# Antibody Fv swaps against ribonuclease VapC

The antibody covers a mostly helical surface of ribonuclease VapC from the Bacteroidota/Chlorobiota group, where a hydrophobic patch lies between a loop aspartate and a helix glutamate. All structures and binding changes here are computed predictions, unconfirmed by experiment.

Target sequence: MSVRNVVLDSSAWIEYILDGPNAGEYAKALQAPAERIIVPTVCIFEVYRSIERIVSVKEALAVTMSMQTFTVDILSEGRAREAAMISRTHALSTADAVIYATALAHNADLLTQDADFMKLPSVRYFKRSR

Starting Fv: VH: QVQLVESGGGLVKPGGSLRLSCAASGFPLIFESMSWVRQAPGKGLEWVGRIKSLVYGSTTDYAAPVKGRFTFSRDDSKNTLYLQMSSLKTEDTALYYCTTKARGLGRSSIAFLYWGQGTLVTVSS VL: DIQMTQSPSSLSASVGDRVTITCRASQSISNALNWYQQKPGKAPKFLIYAASNLAGGVPSRFRGSGSGTDFTLTISSLQPEDFATYYCQQGYSLPVTFGQGTKVEIK

Here is the predicted structure of the unmutated complex.
Amino acid sequence: MSVRNVVLDSSAWIEYILDGPNAGEYAKALQAPAERIIVPTVCIFEVYRSIERIVSVKEALAVTMSMQTFTVDILSEGRAREAAMISRTHALSTADAVIYATALAHNADLLTQDADFMKLPSVRYFKRSR
Amino acid sequence: QVQLVESGGGLVKPGGSLRLSCAASGFPLIFESMSWVRQAPGKGLEWVGRIKSLVYGSTTDYAAPVKGRFTFSRDDSKNTLYLQMSSLKTEDTALYYCTTKARGLGRSSIAFLYWGQGTLVTVSS
Amino acid sequence: DIQMTQSPSSLSASVGDRVTITCRASQSISNALNWYQQKPGKAPKFLIYAASNLAGGVPSRFRGSGSGTDFTLTISSLQPEDFATYYCQQGYSLPVTFGQGTKVEIK
């Protein structure tokens, strides 16, 4: 089997960082080589905003700088157009469409606990615990 | 691949000081709650203390026998955990392991997933 | 502090035997009981968490049970690689404490 790249959506990153119920699954995925872990810049935005609100600016900076040690994917013009088409086709929000477009562009599995992705190809879905 | 490598152990006289290192690879250390666990030769396991992840303030907790004598710290740029030991006693003689907290077990459930191979500290006259 | 007491301190068994190790907490720890396997010269290996859940890669012949104060580790059919010392550990409150260990030896 070929080794695929990995993308975590923003909720998966936050779950991992805060050690939520699914954190163990995401921790396993993050043991892959750093070049195979793709971080969309929209995930950096969403994680920064969340950690800043929960903890502080200092911790938000430190957390997102550690995310940058993996492979960062910027939102290019081409990616933006791909995400727009994906948003329409799969009824995804703007951020979700950018994240999924990034996973497709990098031949990656998207790891998520967001049910909006559950039926999509190349998605590894982890049910949220309530 | 996750790896934890302890170093800095050796022979020291009572009252002396020593700094242990735990170099982590395969994961960013700042996201982890880490513990030190020690094992005296031929004896069982004893928890020494922990340092919480960055988002939980990197706060520390120490077992009573070492409180005030041992200090944990973390250098995130080197992905390395440190244990500074001072006022060492013969009863501190042990193999010292660093270990990670297992993820996803809830707030009040501490388990140890990955372990290094340990570094030996001998406190003897 | 919560004291953890294991029984027996050691046992001798043959390959294929059923082995039972018990662990008692000095106060209730709900299901916050973990088990570790340690072979001579090696670090402990994470075996069971939350009383009854197998850690990744642990063979199904291992089984944990119990809650509250009384916990059991069972090996249904002992294999040559299972000769080791086993430790229970409570993760319920600080300080984290371990049982004194149970050595499983070849008969």

Numbering is sequential along each chain and follows no antibody scheme. At the start, heavy CDR-H1 covers target Tyr16, Ile17, Val63 and Ser66, CDR-H2 reaches target Leu18 and Glu59, and CDR-H3 meets the loop at target Asp19. The light chain makes no steady contact. Each design is built on and compared with the template, meaning the best design so far.

## Heavy p.Phe31Leu

In the model, heavy p.Phe31Leu seems strongly unfavorable to binding, and the template stays. Heavy Phe31, in CDR-H1, nestles among target Tyr16, Ile17, Val63 and Ser66. With leucine, the antibody cannot be placed reliably. This patch probably needs the breadth of a ring as well as its hydrophobicity.

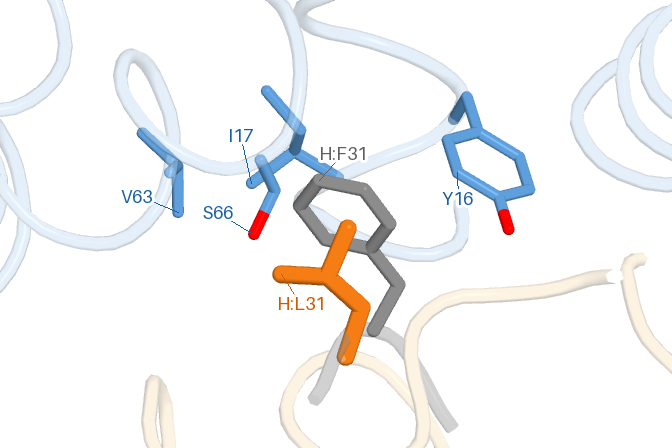
Heavy p.Phe31Leu, with the old side chain gray, the new one orange, and target Tyr16, Ile17, Val63 and Ser66 blue. These views use one predicted model apiece and draw its polar contacts as dashes; only those that persist from model to model count as bonds in the text.

## Heavy p.Arg103Tyr

Heavy p.Arg103Tyr is expected to lower affinity sharply and is dropped. Heavy Arg103, in CDR-H3, forms a salt bridge with target Asp19, hydrogen-bonds to the backbone of target Tyr16 and lies against target Ala23. The tyrosine variant yields no dependable complex, perhaps because a broad ring fits this spot poorly.

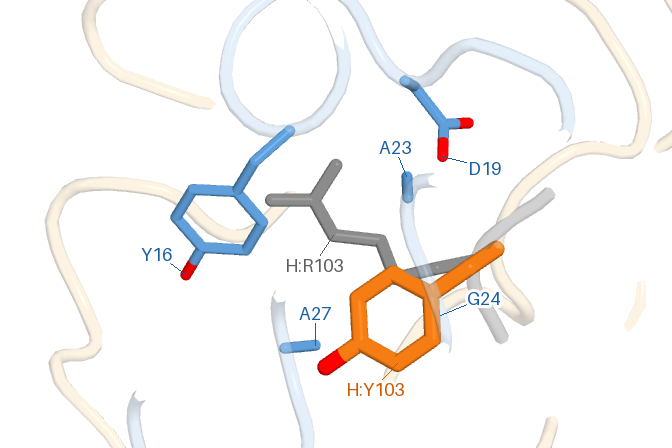
Heavy p.Arg103Tyr beside target Tyr16, Asp19 and Ala23.

## Heavy p.Leu54Tyr/p.Arg103Glu

With heavy p.Leu54Tyr/p.Arg103Glu in place, predicted binding is far weaker than for the template, which stays. Heavy Leu54, in CDR-H2, rests against target Glu59, and heavy Arg103 pairs with target Asp19. The new contacts are uncertain. Repulsion between glutamate and target Asp19 is plausible, but this design alone cannot separate the swaps.

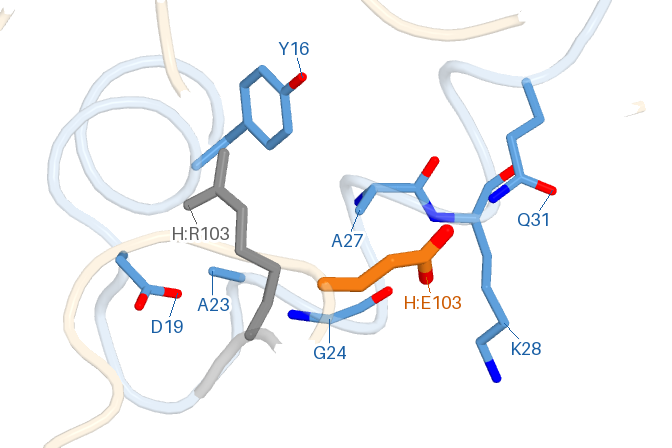
Heavy p.Arg103Glu laid onto the template's pose, near target Tyr16, Asp19 and Ala23.

## Heavy p.Gly104Asn/p.Tyr114Asn

Predicted binding with heavy p.Gly104Asn/p.Tyr114Asn roughly holds, and the template is unchanged. Both swaps sit in CDR-H3. Heavy Asn104 keeps glycine's backbone hydrogen bond to target Asp19 and adds bonds to the backbones of target Asp19 and Gly24. Nearby, heavy Leu105 and Gly106 reach target Glu25 and Pro21, respectively.

In exchange, target Gln31 loses its contacts with heavy Tyr114 and Val2, and heavy Arg103 loses its salt bridge. The gains and losses may cancel.

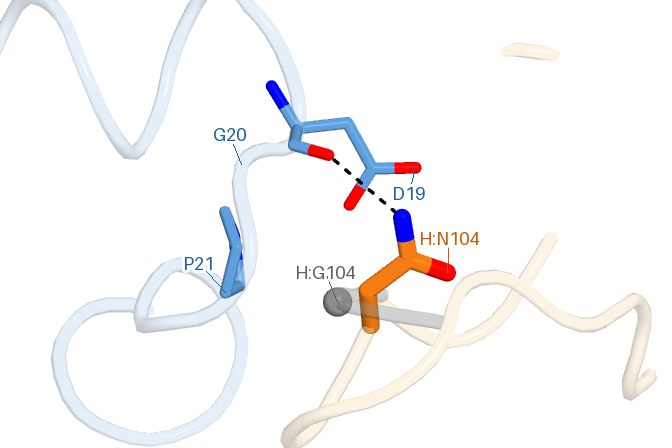
Heavy p.Gly104Asn beside target Asp19, Gly20 and Pro21.

## Heavy p.Leu54Tyr

Swapping in heavy p.Leu54Tyr is predicted to leave an about equally good binder, so the template stays. Tyrosine keeps leucine's contact with target Glu59 and extends to target Ala62, while heavy Val55 slips off target Leu18. This tolerance points to heavy p.Arg103Glu as the likely problem in the earlier pair.

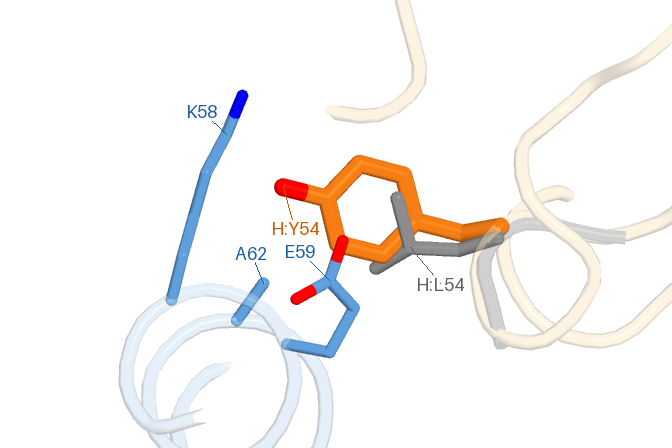
Heavy p.Leu54Tyr beside target Lys58, Glu59 and Ala62.

## Heavy p.Tyr56Ser

When heavy p.Tyr56Ser is present, the antibody's hold is predicted to loosen, and the swap is dropped. Heavy Tyr56, in CDR-H2, leans on target Leu18 and hydrogen-bonds to its backbone. Serine also has a hydroxyl but makes no lasting contact, presumably for lack of reach.

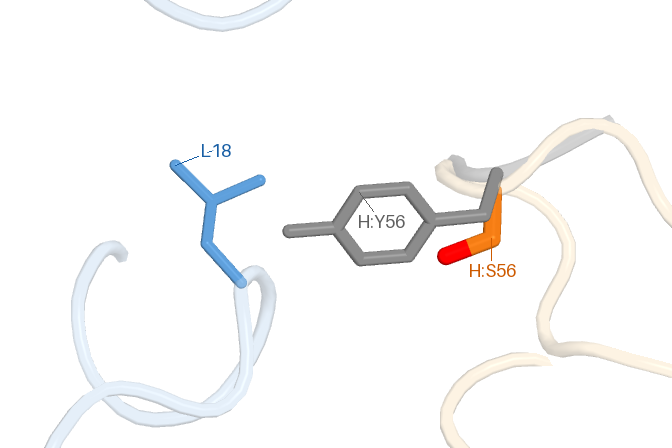
Heavy p.Tyr56Ser beside target Leu18.

## Heavy p.Arg103Met/p.Gly104Gln

Placed in the template, heavy p.Arg103Met/p.Gly104Gln seems highly unfavorable to modelled binding and is not kept. Both original residues engage target Asp19, and the variant has no trustworthy placement. Methionine removes a charge and glutamine adds bulk to the loop, so either could contribute.

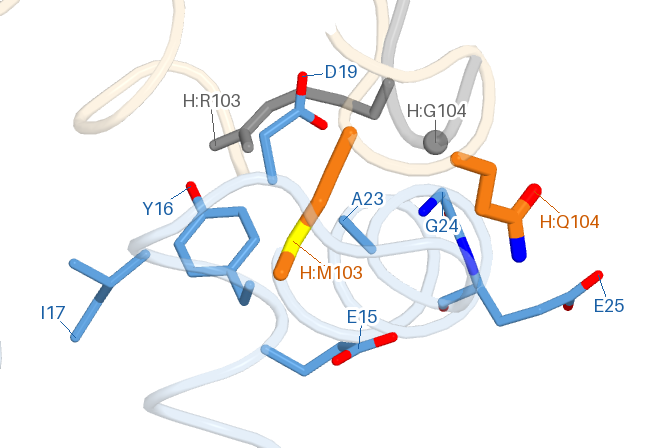
Heavy p.Arg103Met/p.Gly104Gln laid onto the template's pose, near target Tyr16, Asp19 and Gly24.

## Heavy p.Ile30Pro/p.Arg103Gln

Heavy p.Ile30Pro/p.Arg103Gln is expected to lower affinity greatly, and the template stays. Heavy Ile30 normally touches target Ser66, and proline may distort CDR-H1 there. Glutamine cannot reproduce arginine's salt bridge to target Asp19. No reliable complex emerges, so the cause remains open.

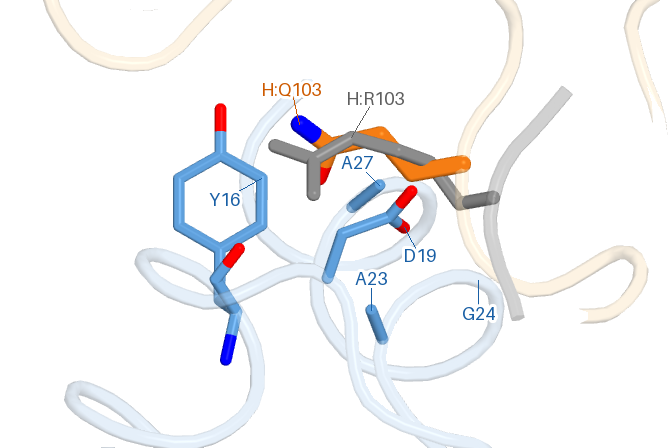
Heavy p.Arg103Gln beside target Tyr16, Asp19 and Ala23.

## Heavy p.Phe31Gly/p.Tyr56Glu

With heavy p.Phe31Gly/p.Tyr56Glu in place, computed binding is much weaker than for the template, and both swaps are dropped. They remove the rings covering target Tyr16, Ile17, Leu18 and Val63. The resulting arrangement is uncertain, but the loss agrees with the single swaps at both positions.

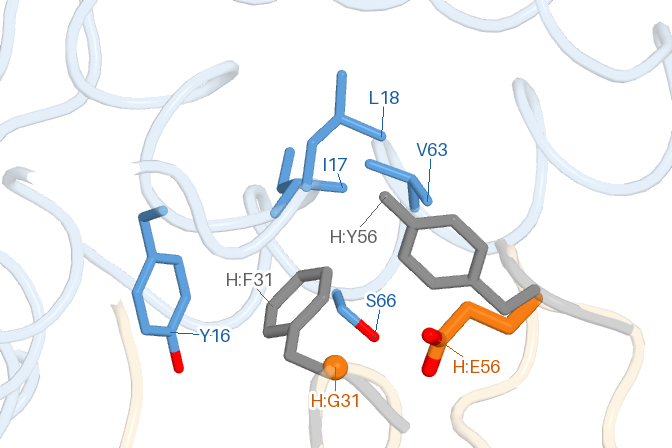
Heavy p.Phe31Gly/p.Tyr56Glu laid onto the template's pose, near target Tyr16, Ile17, Leu18 and Val63.

## Heavy p.Phe31Tyr/p.Gly104Phe

Predicted binding with heavy p.Phe31Tyr/p.Gly104Phe worsens severely, and the template stays. The antibody finds no convincing position. Tyrosine may push a hydroxyl into the hydrophobic patch, or phenylalanine may disturb the loop where heavy Gly104 bonds to target Asp19. Neither swap is tested alone.

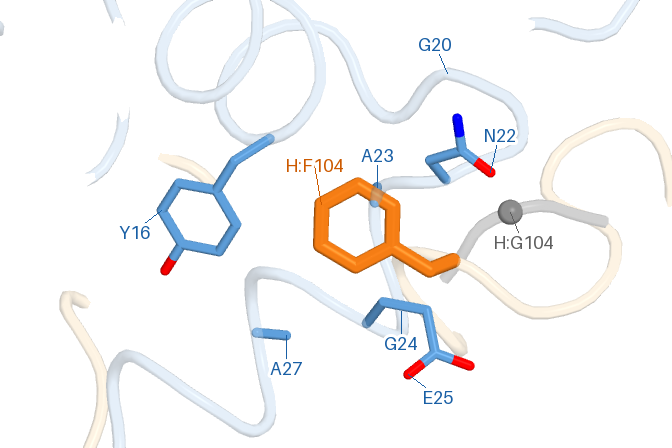
Heavy p.Gly104Phe laid onto the template's pose, near target Gly20, Ala23 and Gly24.

## Heavy p.Gly104Ser

Swapping in heavy p.Gly104Ser is predicted to leave a far weaker binder, so glycine stays. Serine retains the backbone bond to target Asp19, adds bonds to the backbones of target Asp19 and Gly24, and touches target Pro21. Heavy Arg103 loses its packing against target Asp19. These contacts do not explain so large a drop.

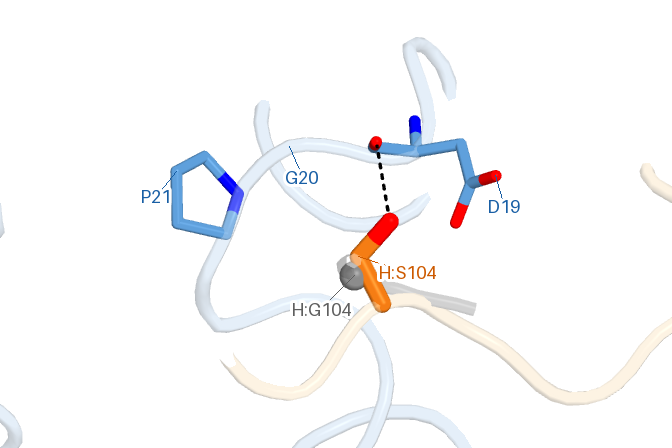
Heavy p.Gly104Ser beside target Asp19, Gly20 and Pro21.

## Heavy p.Glu32His

When heavy p.Glu32His is present, the antibody's hold is predicted to tighten, and this design becomes the template. Glutamate at this CDR-H1 position hydrogen-bonds to target Tyr16. Histidine keeps such a bond and also rests against the tyrosine. The added packing probably helps, as may shedding a negative charge near an acidic surface.

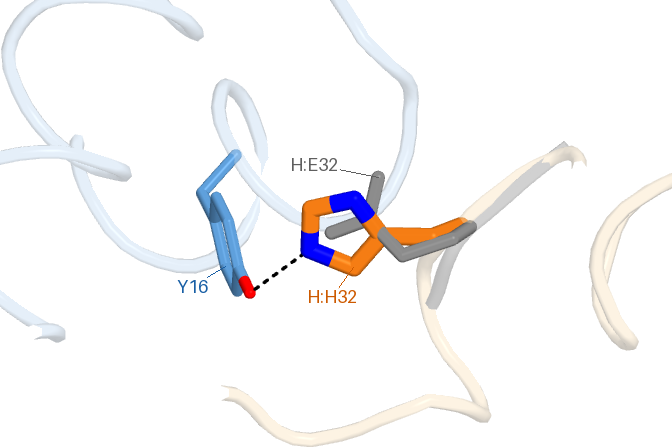
Heavy p.Glu32His beside target Tyr16.

## Heavy p.Gly104Gln

In the new template, heavy p.Gly104Gln seems unfavorable to modelled binding and is dropped. Glutamine loses the backbone bond to target Asp19 and only grazes target Pro21, while heavy Ile30 leaves target Ser66. Heavy Arg103 and Arg107 gain hydrogen bonds to the target backbone, suggesting a loop rearrangement that does not repay the losses.

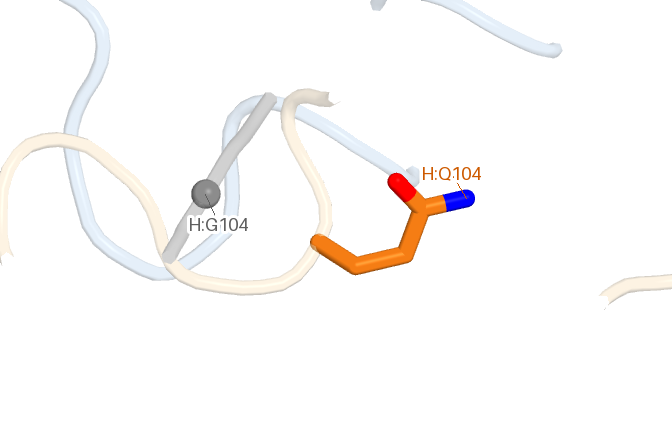
Heavy p.Gly104Gln with the template laid onto the new pose, and no target residue close enough to draw.

## Heavy p.Leu54Val/p.Gly57Lys

Heavy p.Leu54Val/p.Gly57Lys is expected to raise affinity, and both CDR-H2 swaps join the template. Valine merely brushes target Glu59 and Val63, giving up leucine's closer fit to the glutamate. Where glycine made no steady contact, heavy Lys57 lies along target Glu59 and forms a salt bridge with it. That charge pair is a plausible source of the gain, although neither swap is isolated.

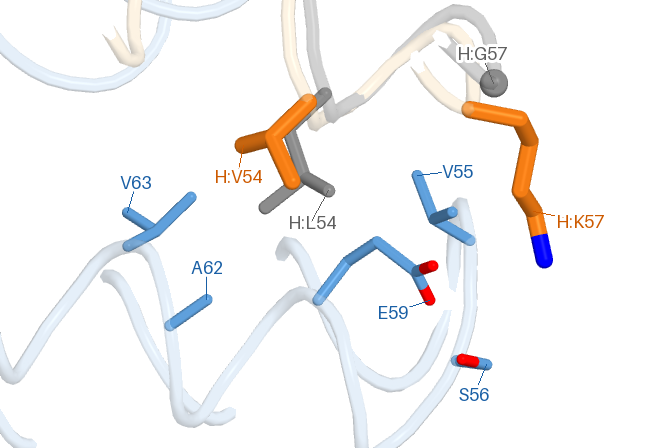
Heavy p.Leu54Val/p.Gly57Lys beside target Glu59, Ala62 and Val63.

## Heavy p.Ser58Tyr/p.Arg103Pro

With heavy p.Ser58Tyr/p.Arg103Pro in place, predicted binding is stronger than for the template, and both swaps carry forward. Heavy position 58, in CDR-H2, has no stable target contact before or after. Proline trades arginine's polar bonds for packing against target Ala23, Gly24 and Ala27, and heavy Pro28 gains contact with target Tyr16.

The arginine salt bridge is therefore dispensable in this setting. Compact proline may suit these small helix residues and stiffen CDR-H3 as the earlier replacements could not. However, those were made in a different template, and heavy Tyr58 could contribute indirectly.

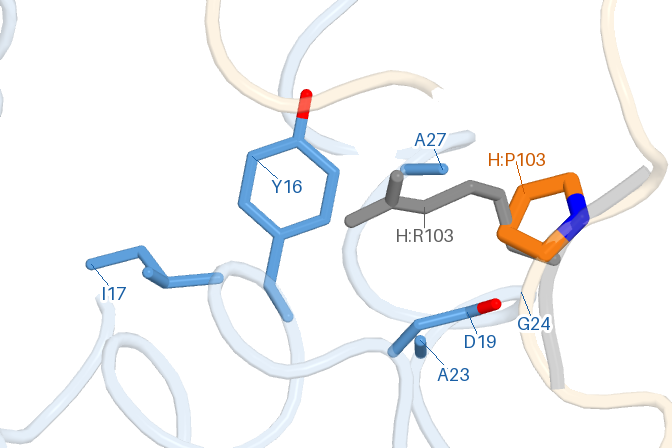
Heavy p.Arg103Pro beside target Tyr16, Asp19, Ala23, Gly24 and Ala27.

## Heavy p.Phe31Leu/p.Tyr56Lys

Predicted binding with heavy p.Phe31Leu/p.Tyr56Lys worsens greatly, and the template stays. Leucine retains target Tyr16 but loses target Ile17, Val63 and Ser66. Lysine keeps none of tyrosine's grip on target Leu18, and neighboring heavy Lys57 loses its salt bridge. The accumulated swaps apparently cannot make up for losing both rings.

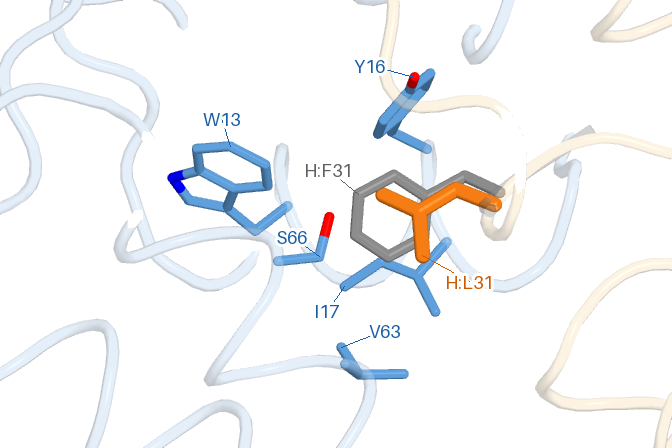
Heavy p.Phe31Leu beside target Trp13, Tyr16, Ile17, Val63 and Ser66.

## Heavy p.Glu32His/p.Leu54Val/p.Gly57Lys/p.Ser58Tyr/p.Arg103Pro

The best design overall combines these swaps with the original light chain. It is predicted to bind far better than the starting Fv, and its interface is modelled with confidence.

Final Fv: VH: QVQLVESGGGLVKPGGSLRLSCAASGFPLIFHSMSWVRQAPGKGLEWVGRIKSVVYKYTTDYAAPVKGRFTFSRDDSKNTLYLQMSSLKTEDTALYYCTTKAPGLGRSSIAFLYWGQGTLVTVSS VL: DIQMTQSPSSLSASVGDRVTITCRASQSISNALNWYQQKPGKAPKFLIYAASNLAGGVPSRFRGSGSGTDFTLTISSLQPEDFATYYCQQGYSLPVTFGQGTKVEIK

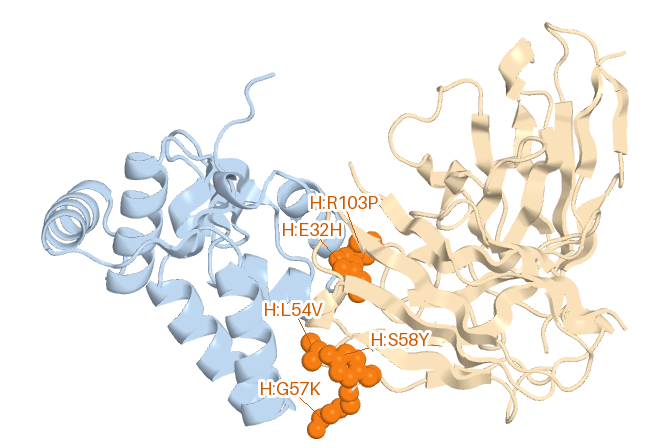
The whole final complex, with the target pale blue, the antibody pale orange and the changed side chains as orange spheres.

## What VapC wants from a binder

The predictions favor rings over the hydrophobic patch: heavy Phe31 against target Tyr16, Ile17 and Val63, heavy Tyr56 on target Leu18, and heavy His32 both packing and hydrogen-bonding at target Tyr16. In the favored design, positive side chains meet the flanking acids, with heavy Lys101 at target Asp19 and heavy Lys57 at target Glu59. Heavy position 54 appears tolerant of different sizes.

In CDR-H3, the predictions favor compact heavy Pro103, tested only alongside heavy Tyr58, with arginine as the other workable residue. Glycine is the safest choice at heavy position 104, although asparagine is tolerated in one pair. The predictions argue against shrinking heavy Phe31 or Tyr56, and against assuming that extra hydrogen bonds to the loop at target Asp19 mean tighter binding.